Variants of a nanobody designed against toxin RelG

Target, toxin RelG from the Terrabacteria group: MSYRVEFSSAAKKQLKKMDRFDASLILSWIEKNLEGRVDPRAFGKGLTANRTGEWRYRVGSYRVLAVIEDDRLVVEVFKVGHRSTVYN

Starting nanobody (each chain is numbered sequentially, without an antibody scheme): EVQLVESGGGLVQPGGSLRLSCAASGFTLRLNYMSWVRQAPGKGLEWVATIHPDTGDTDYVDSVKGRFTISRDNAKKSLYLQMNSLRAEDTAVYYCAKLDGYRGPYGSRGQGTLVTVSS

This is the structural model for those sequences.
């Protein structure tokens, strides 16, 4: 079964605020590596105990934070941002 | 392979309406910035409207605000431009364009569909 990517309201706002080309690169990476894929954990890294069940992906200088919901086959991106600020 | 096919153009009187369609394949429409751009006779490409990824917001060039509406149907893999209150200056070839971060702005677009607004 394959996963579908969804975005939280906060992640949508973050993508809208960033440079359109940078957002397009992030979205292209998500489309290629996550959308319709069978293993969303093949890339990235599980986060530490302070964010249980959360996953982080690296796209250039940006980070994509998600919750992988296996029961719904959804990767919910909840935060996108530059590596220097995304964990704030 | 990315393919974009525009349709729905034609001859229409000033004040009239048309709905343009763009059939998209080879990529996930929902996850991409999609735009309509147009080229009037003897002029360069002009950006008309953009719809942001994933049911995103829309943006329009000032000259079409309130008259044109960009939308998409992710299930039908189609992008639309509803054009109302058409004016002679809207005469152009209209293109559906996909923003590709690897290829730059308007890197992928279809063959276009001609809209002529004339009495």
């Amino acid at each position: 079964m394959s996963y579908r990517v969804e975005f939280s309201s906060a992640a949508k706002k973050q993508l809208k605020k960033m440079d359109r080309f940078d957002a397009s690169l992030i979205l292209s990476w998500i489309e290629k590596n996550l959308e319709g894929r069978v293993d969303p954990r093949a890339f990235g890294k599980g986060l530490t105990a302070n964010r249980t069940g959360e996953w982080r992906y690296r796209v250039g200088s940006y980070r994509v934070l998600a919750v992988i919901e296996d029961d719904r086959l959804v990767v919910e991106v909840f935060k996108v941002g530059h590596r220097s600020t995304v964990y704030n | 392979e990315v393919q974009l096919v525009e349709s729905g153009g034609g001859l229409v009187q000033p004040g009239g309406s048309l709905r343009l369609s763009c059939a998209a394949s080879g990529f996930t429409l929902r996850l991409n910035y999609m735009s309509w751009v147009r080229q009037a006779p003897g002029k360069g490409l002009e950006w008309v409207a953009t719809i942001h990824p994933d049911t995103g917001d829309t943006d329009y060039v000032d000259s079409v605000k309130g008259r044109f509406t960009i939308s998409r149907d992710n299930a039908k893999k189609s992008l639309y431009l509803q054009m109302n209150s058409l004016r002679a200056e809207d005469t152009a070839v209209y293109y559906c364009a996909k923003l590709d971060g690897y290829r730059g702005p308007y890197g992928s677009r279809g063959q276009g569909t001609l809209v002529t607004v004339s009495s």

All structures and binding outcomes described here were computed, and no experimental measurement stands behind them.

Candidate 1. The starting binder received isoleucine in place of Asp54, in CDR2. The aspartate had no assignable contacts, because the start could not be placed reliably on the target. Swapping in isoleucine was predicted to give a far stronger binder, which became the running best. Ile54 lay against target Phe7, Lys12 and Leu27, suggesting that this largely nonpolar patch suited an uncharged, branched side chain better than a carboxylate, which is costly to remove from water.

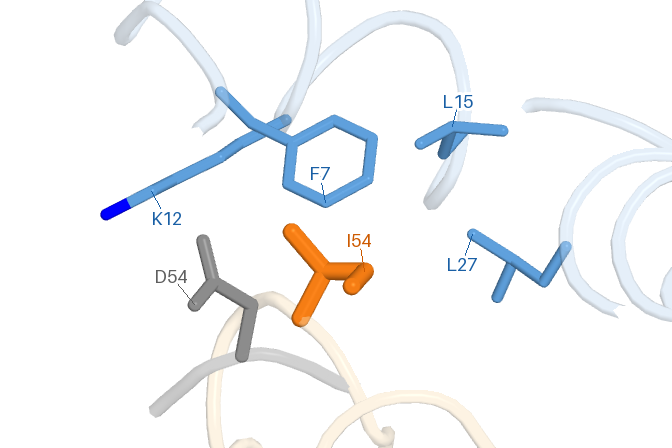
Isoleucine (orange) in place of binder Asp54 (gray), with target Phe7, Lys12, Leu15 and Leu27 in blue. These views use one predicted model apiece and draw its polar contacts as dashes; some don't hold up in repeat predictions, and the text doesn't count them.

Candidate 2. Phenylalanine in place of Ile54 was paired with lysine in place of Leu99, a CDR3 residue that touched target Ser24. The predicted call was worse, and neither edit was kept. Phe54 retained the isoleucine's partners, target Phe7, Lys12 and Leu27, and added Leu15, while Lys99 found no stable partner. Binder Tyr102 gained target Leu25, and binder Thr55 lost target Lys12. Either the bulkier ring or the new charge could have been responsible.

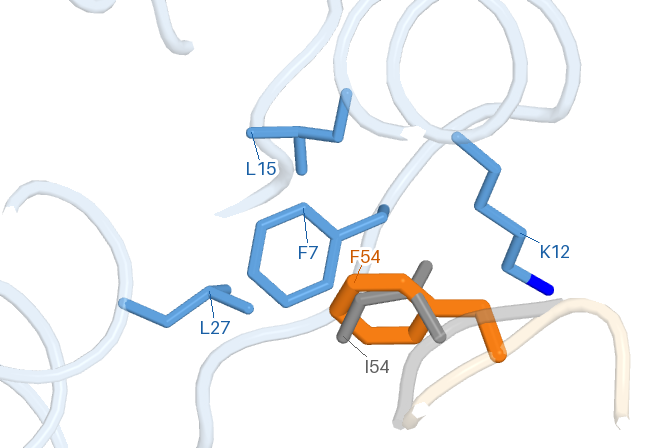
Phenylalanine in place of binder Ile54, with target Phe7, Lys12, Leu15 and Leu27.

Candidate 3. Arginine was evaluated in place of Asn32, a CDR1 residue hydrogen-bonded to target Glu31. The resulting binder was modelled as about as tight as the running best, and Asn32 stayed. Arg32 touched target Ser28 and formed a salt bridge with Glu31. One polar link had replaced another, and the cost of ordering a long side chain may have cancelled any gain.

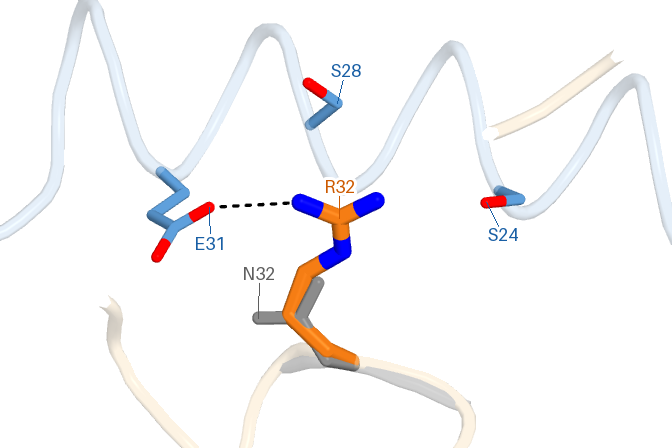
Arginine in place of binder Asn32, with target Ser24, Ser28 and Glu31.

Candidate 4. Serine was put in place of Ile54, which rested on target Phe7, Lys12 and Leu27. Predicted binding after the edit was reduced, so isoleucine remained. Ser54 reached only Phe7, probably being too small and polar to cover the patch. Binder Leu99 and Pro105 gained target Phe21, while binder Tyr33 and Thr55 lost target Ser24 and Lys16, respectively.

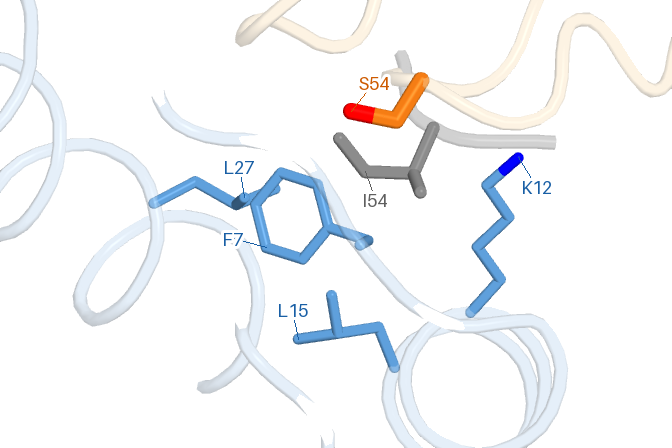
Serine in place of binder Ile54, with target Phe7, Lys12, Leu15 and Leu27.

Candidate 5. The edit was threonine in place of Ile54, over the same target patch. With threonine present, computed binding stayed roughly level, and the running best was unchanged. Thr54 held target Phe7 and Lys12 but not Leu27, and binder Thr55 lost target Lys16. Threonine shares isoleucine's beta branch and has a methyl group that serine lacks, which may have preserved enough packing.

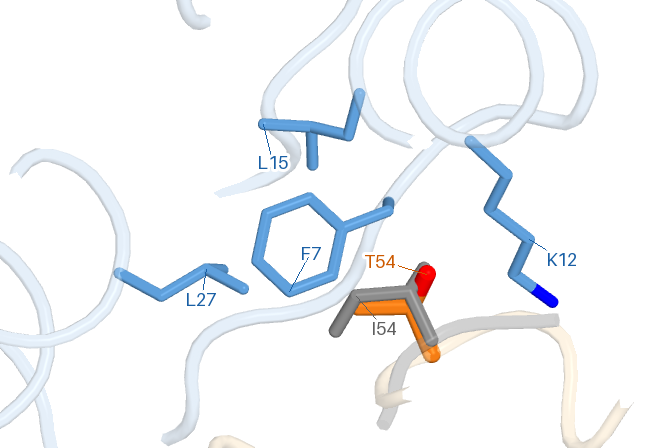
Threonine in place of binder Ile54, with target Phe7, Lys12, Leu15 and Leu27.

Candidate 6. Arginine was put in place of Phe27, a CDR1 residue that only grazed target Glu31. The swap was predicted to leave a weaker binder and was not kept. Arg27 made a salt bridge with Glu31 and a hydrogen bond to its backbone, but sat near the like charge of target Arg37. Binder Thr28 lost its hydrogen bonds and packing with Glu31. Beyond these costs, the missing ring may have been a support for the loop.

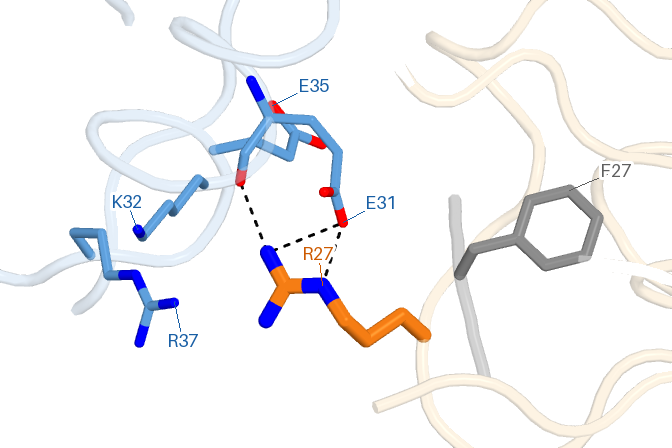
Arginine in place of binder Phe27, with target Glu31, Lys32, Glu35 and Arg37.

Candidate 7. The binder carried alanine in place of Tyr33, whose ring extended from CDR1 to target Arg20, Ala23 and Ser24. The computed verdict was worse, and tyrosine stayed. Ala33 made no lasting contact, presumably because a methyl group could not span the distance to this helical surface.

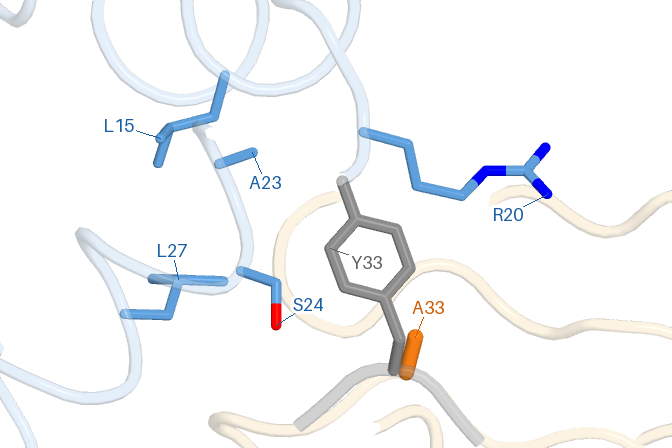
Alanine in place of binder Tyr33, with target Leu15, Arg20, Ala23, Ser24 and Leu27.

Candidate 8. Proline was evaluated in place of Asn32, the hydrogen-bond partner of target Glu31. The resulting binder was predicted to be looser than the running best and was set aside. Pro32 had no persistent contact, binder Thr28 lost a hydrogen bond to Glu31, and binder Thr55 lost target Lys12. New contacts from binder Thr28, Tyr33 and Leu99 to target Glu35, Leu27 and Ser24, respectively, did not compensate. Proline cannot donate a hydrogen bond, as asparagine and arginine can, and may also have strained the loop.

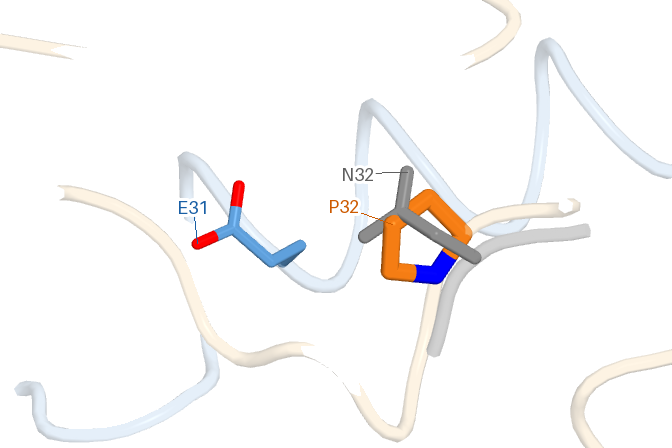
Proline in place of binder Asn32, with target Glu31.

Candidate 9. Isoleucine in place of Thr28 (CDR1) came with lysine in place of Arg103 (CDR3). Thr28 had lain against target Glu31, hydrogen-bonding through both backbone and side chain, whereas Arg103 had no steady partner. Predicted binding after the edits was improved, and both were carried forward. Ile28 kept the backbone bond and touched target Glu31 and Glu35, while Lys103 remained unengaged. Binder Leu99 and Tyr102 gained target Phe21 and Leu25, respectively. Broader packing by Ile28 was a plausible cause, but neither edit was tested alone.

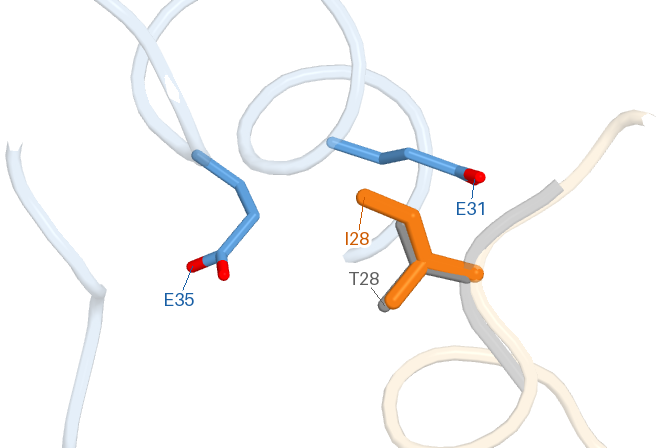
Isoleucine in place of binder Thr28, with target Glu31 and Glu35.

Candidate 10. Serine in place of Ile54 was combined with phenylalanine in place of Tyr102, in CDR3. Ile54 by then contacted target Phe7, Lys12, Leu15 and Leu27, and Tyr102 met target Leu25. With both edits present, computed binding fell sharply, and neither was kept. Ser54 retained only Phe7, Phe102 still met Leu25, and binder Tyr33 lost target Ser24. Candidate 4 implicated the serine, although Phe102 may have added to the loss.

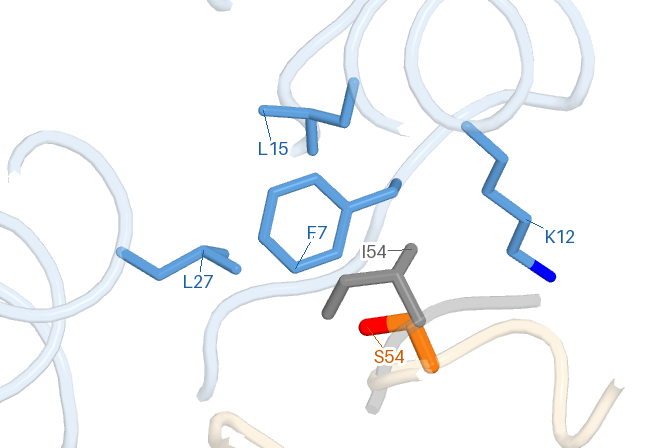
Serine in place of binder Ile54, with target Phe7, Lys12, Leu15 and Leu27.

Candidate 11. The edits were tryptophan in place of Tyr33, then touching target Arg20 and Ser24, and phenylalanine in place of His52, a CDR2 residue touching target Lys16. Swapping in both was predicted to leave an about equally good binder, and the running best stood. Trp33 added target Ala23 and Leu27, but Phe52 made no stable contact and binder Ile54 lost target Leu15. Gains and losses may have offset each other.

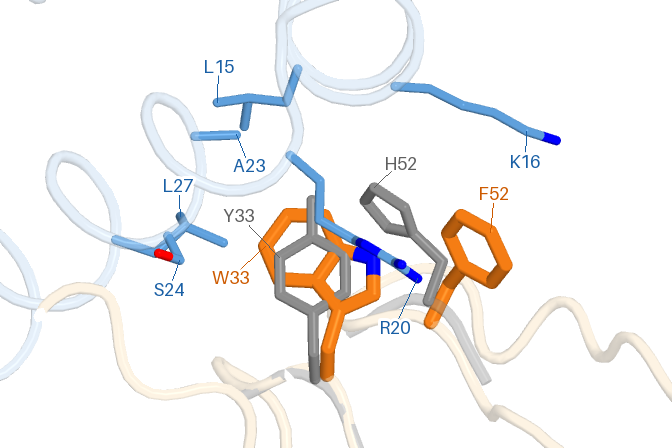
Tryptophan and phenylalanine in place of binder Tyr33 and His52, with target Leu15, Lys16, Arg20, Ala23, Ser24 and Leu27.

Candidate 12. Phenylalanine was put in place of Tyr33, removing the hydroxyl from the ring that met target Arg20 and Ser24. The predicted call was better, and this became the running best. Phe33 kept both contacts and added target Ala23. The site appeared to favor an aromatic ring, which perhaps settled more easily without a polar tip to accommodate.

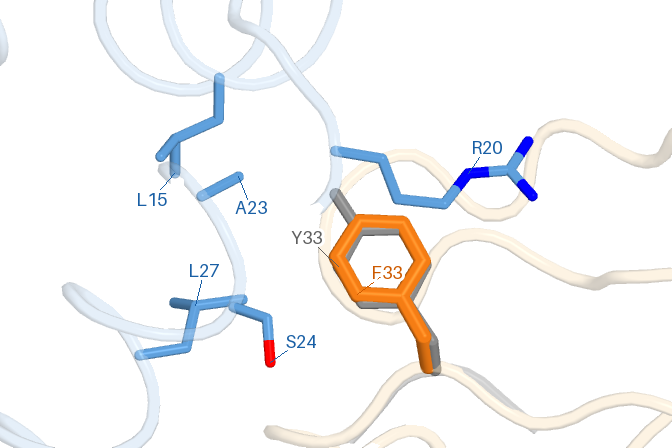
Phenylalanine in place of binder Tyr33, with target Leu15, Arg20, Ala23, Ser24 and Leu27.

Candidate 13. Valine in place of Leu31 (CDR1) was evaluated with methionine in place of Gly101 (CDR3). Binder Leu31 had contacted target Phe7, Glu31 and Glu35, while Gly101 only brushed target Phe21, Ser24 and Leu25. The resulting binder was modelled as far looser than the running best and was dropped. Val31 kept only Glu31, and Met101 lay against Leu25. Valine's shorter reach was a likely cause, though its effect was not separated from the methionine's.

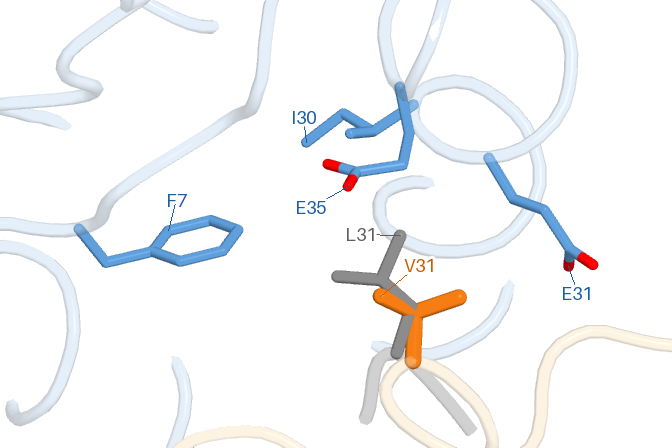
Valine in place of binder Leu31, with target Phe7, Ile30, Glu31 and Glu35.

Candidate 14. The sole edit was leucine in place of Gly101, which had skimmed target Phe21, Ser24 and Leu25. Predicted binding afterwards was improved, and the edit was carried forward. Leu101 settled against Ser24 and Leu25, and binder His52 and Thr55 both gained target Lys16. The leucine probably covered nonpolar helix surface that glycine had left open.

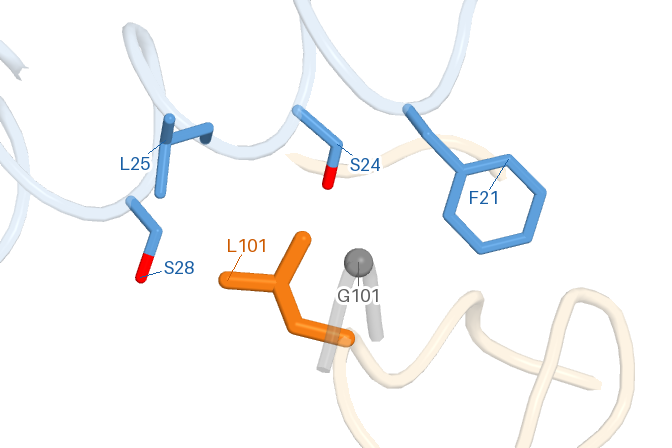
Leucine in place of binder Gly101, with target Phe21, Ser24, Leu25 and Ser28.

Candidate 15. Threonine was put in place of Pro105, a CDR3 residue resting on target Arg20 and Phe21. With threonine present, computed binding fell, and proline was retained. Thr105 made only marginal contact with Phe21, and binder His52 lost target Lys16. The proline ring may have both supplied a nonpolar face and held the loop in shape.

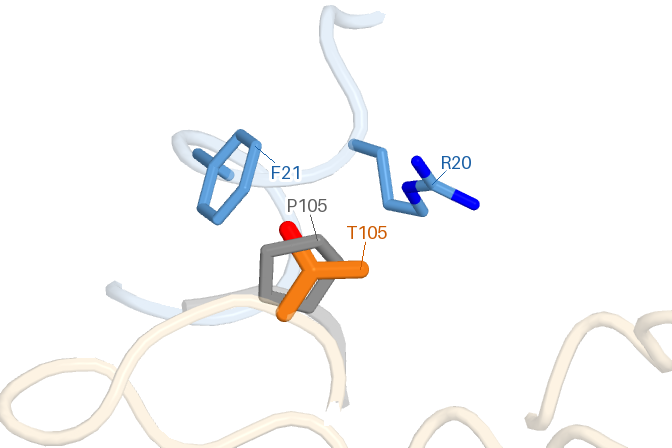
Threonine in place of binder Pro105, with target Arg20 and Phe21.

Candidate 16. The binder received isoleucine in place of Leu31, which touched target Phe7, Glu31 and Glu35, and threonine in place of Leu101, which touched target Ser24 and Leu25. The swaps were predicted to leave a far weaker binder, and both leucines stayed. Ile31 reached only Glu31, Thr101 kept both partners, and binder His52 lost target Lys16. The resemblance to candidate 13 suggested that beta-branched residues fitted binder position 31 poorly, but both candidates also altered position 101.

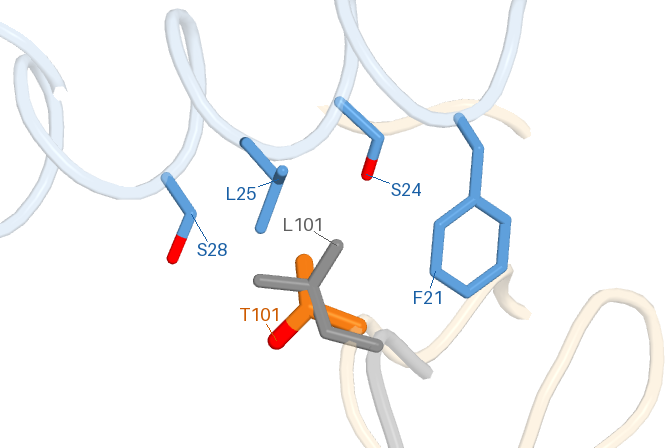
Threonine in place of binder Leu101, with target Phe21, Ser24, Leu25 and Ser28.

Candidate 17. Serine was put in place of Phe27, which had only light contact with target Glu31. The computed verdict was far worse, and phenylalanine stayed. Ser27 grazed target Glu31 and Glu35, while binder Thr55 and Asp57 lost packing against target Lys12 and Lys16, respectively. The local contacts did not explain so large a drop. Together with candidate 6, it suggested a structural role for the ring within the nanobody.

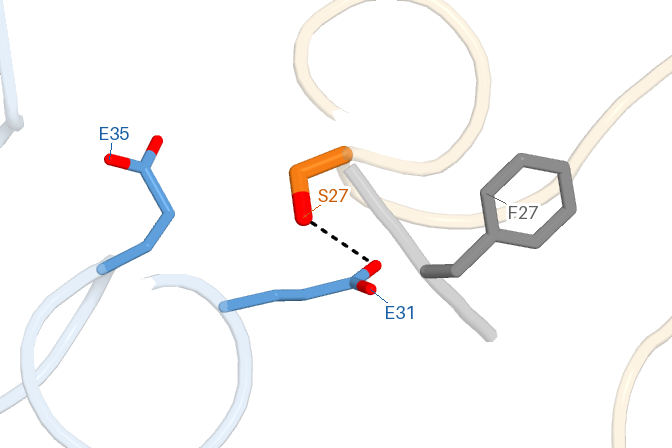
Serine in place of binder Phe27, with the previous binder superposed on the new pose beside target Glu31 and Glu35.

The best design overall was candidate 14, which had a confidently modelled interface and was predicted to bind far better than the start. It carried the new residues Ile28, Phe33, Ile54, Leu101 and Lys103.

Final sequence: EVQLVESGGGLVQPGGSLRLSCAASGFILRLNFMSWVRQAPGKGLEWVATIHPITGDTDYVDSVKGRFTISRDNAKKSLYLQMNSLRAEDTAVYYCAKLDLYKGPYGSRGQGTLVTVSS

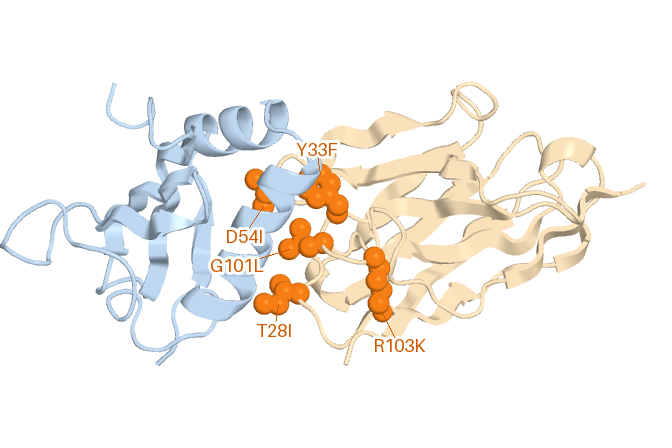
The final complex, with the target in pale blue, the binder in pale orange and side chains that differ from the start as orange spheres.

Taken together, the predictions favored nonpolar side chains of fitting size along the target's helices and strand residue Phe7. Binder position 54 preferred an uncharged, branched residue against target Phe7, Lys12, Leu15 and Leu27, with threonine about matching isoleucine. Position 33 did best with phenylalanine over target Arg20, Ala23 and Ser24. In CDR3, leucine was favored at 101 against target Ser24 and Leu25, while binder Leu99 and Pro105 covered target Arg20 and Phe21. In CDR1, Ile28 and Leu31 lay along target Glu31 and Glu35, with the leucine also reaching Phe7. Evidence for positions 28, 31 and 99 came only from paired edits.

Polar links completed the modelled interface. Binder position 32 favored a hydrogen-bond donor for target Glu31, and binder Arg30 and Asp57, neither of which was varied, formed salt bridges with target Glu35 and Lys16, respectively. The predictions argued against aspartate or serine at binder position 54, alanine at 33, proline at 32, threonine at 105 and, less certainly, beta branching at 31. They also favored keeping binder Phe27, even though it scarcely met the target.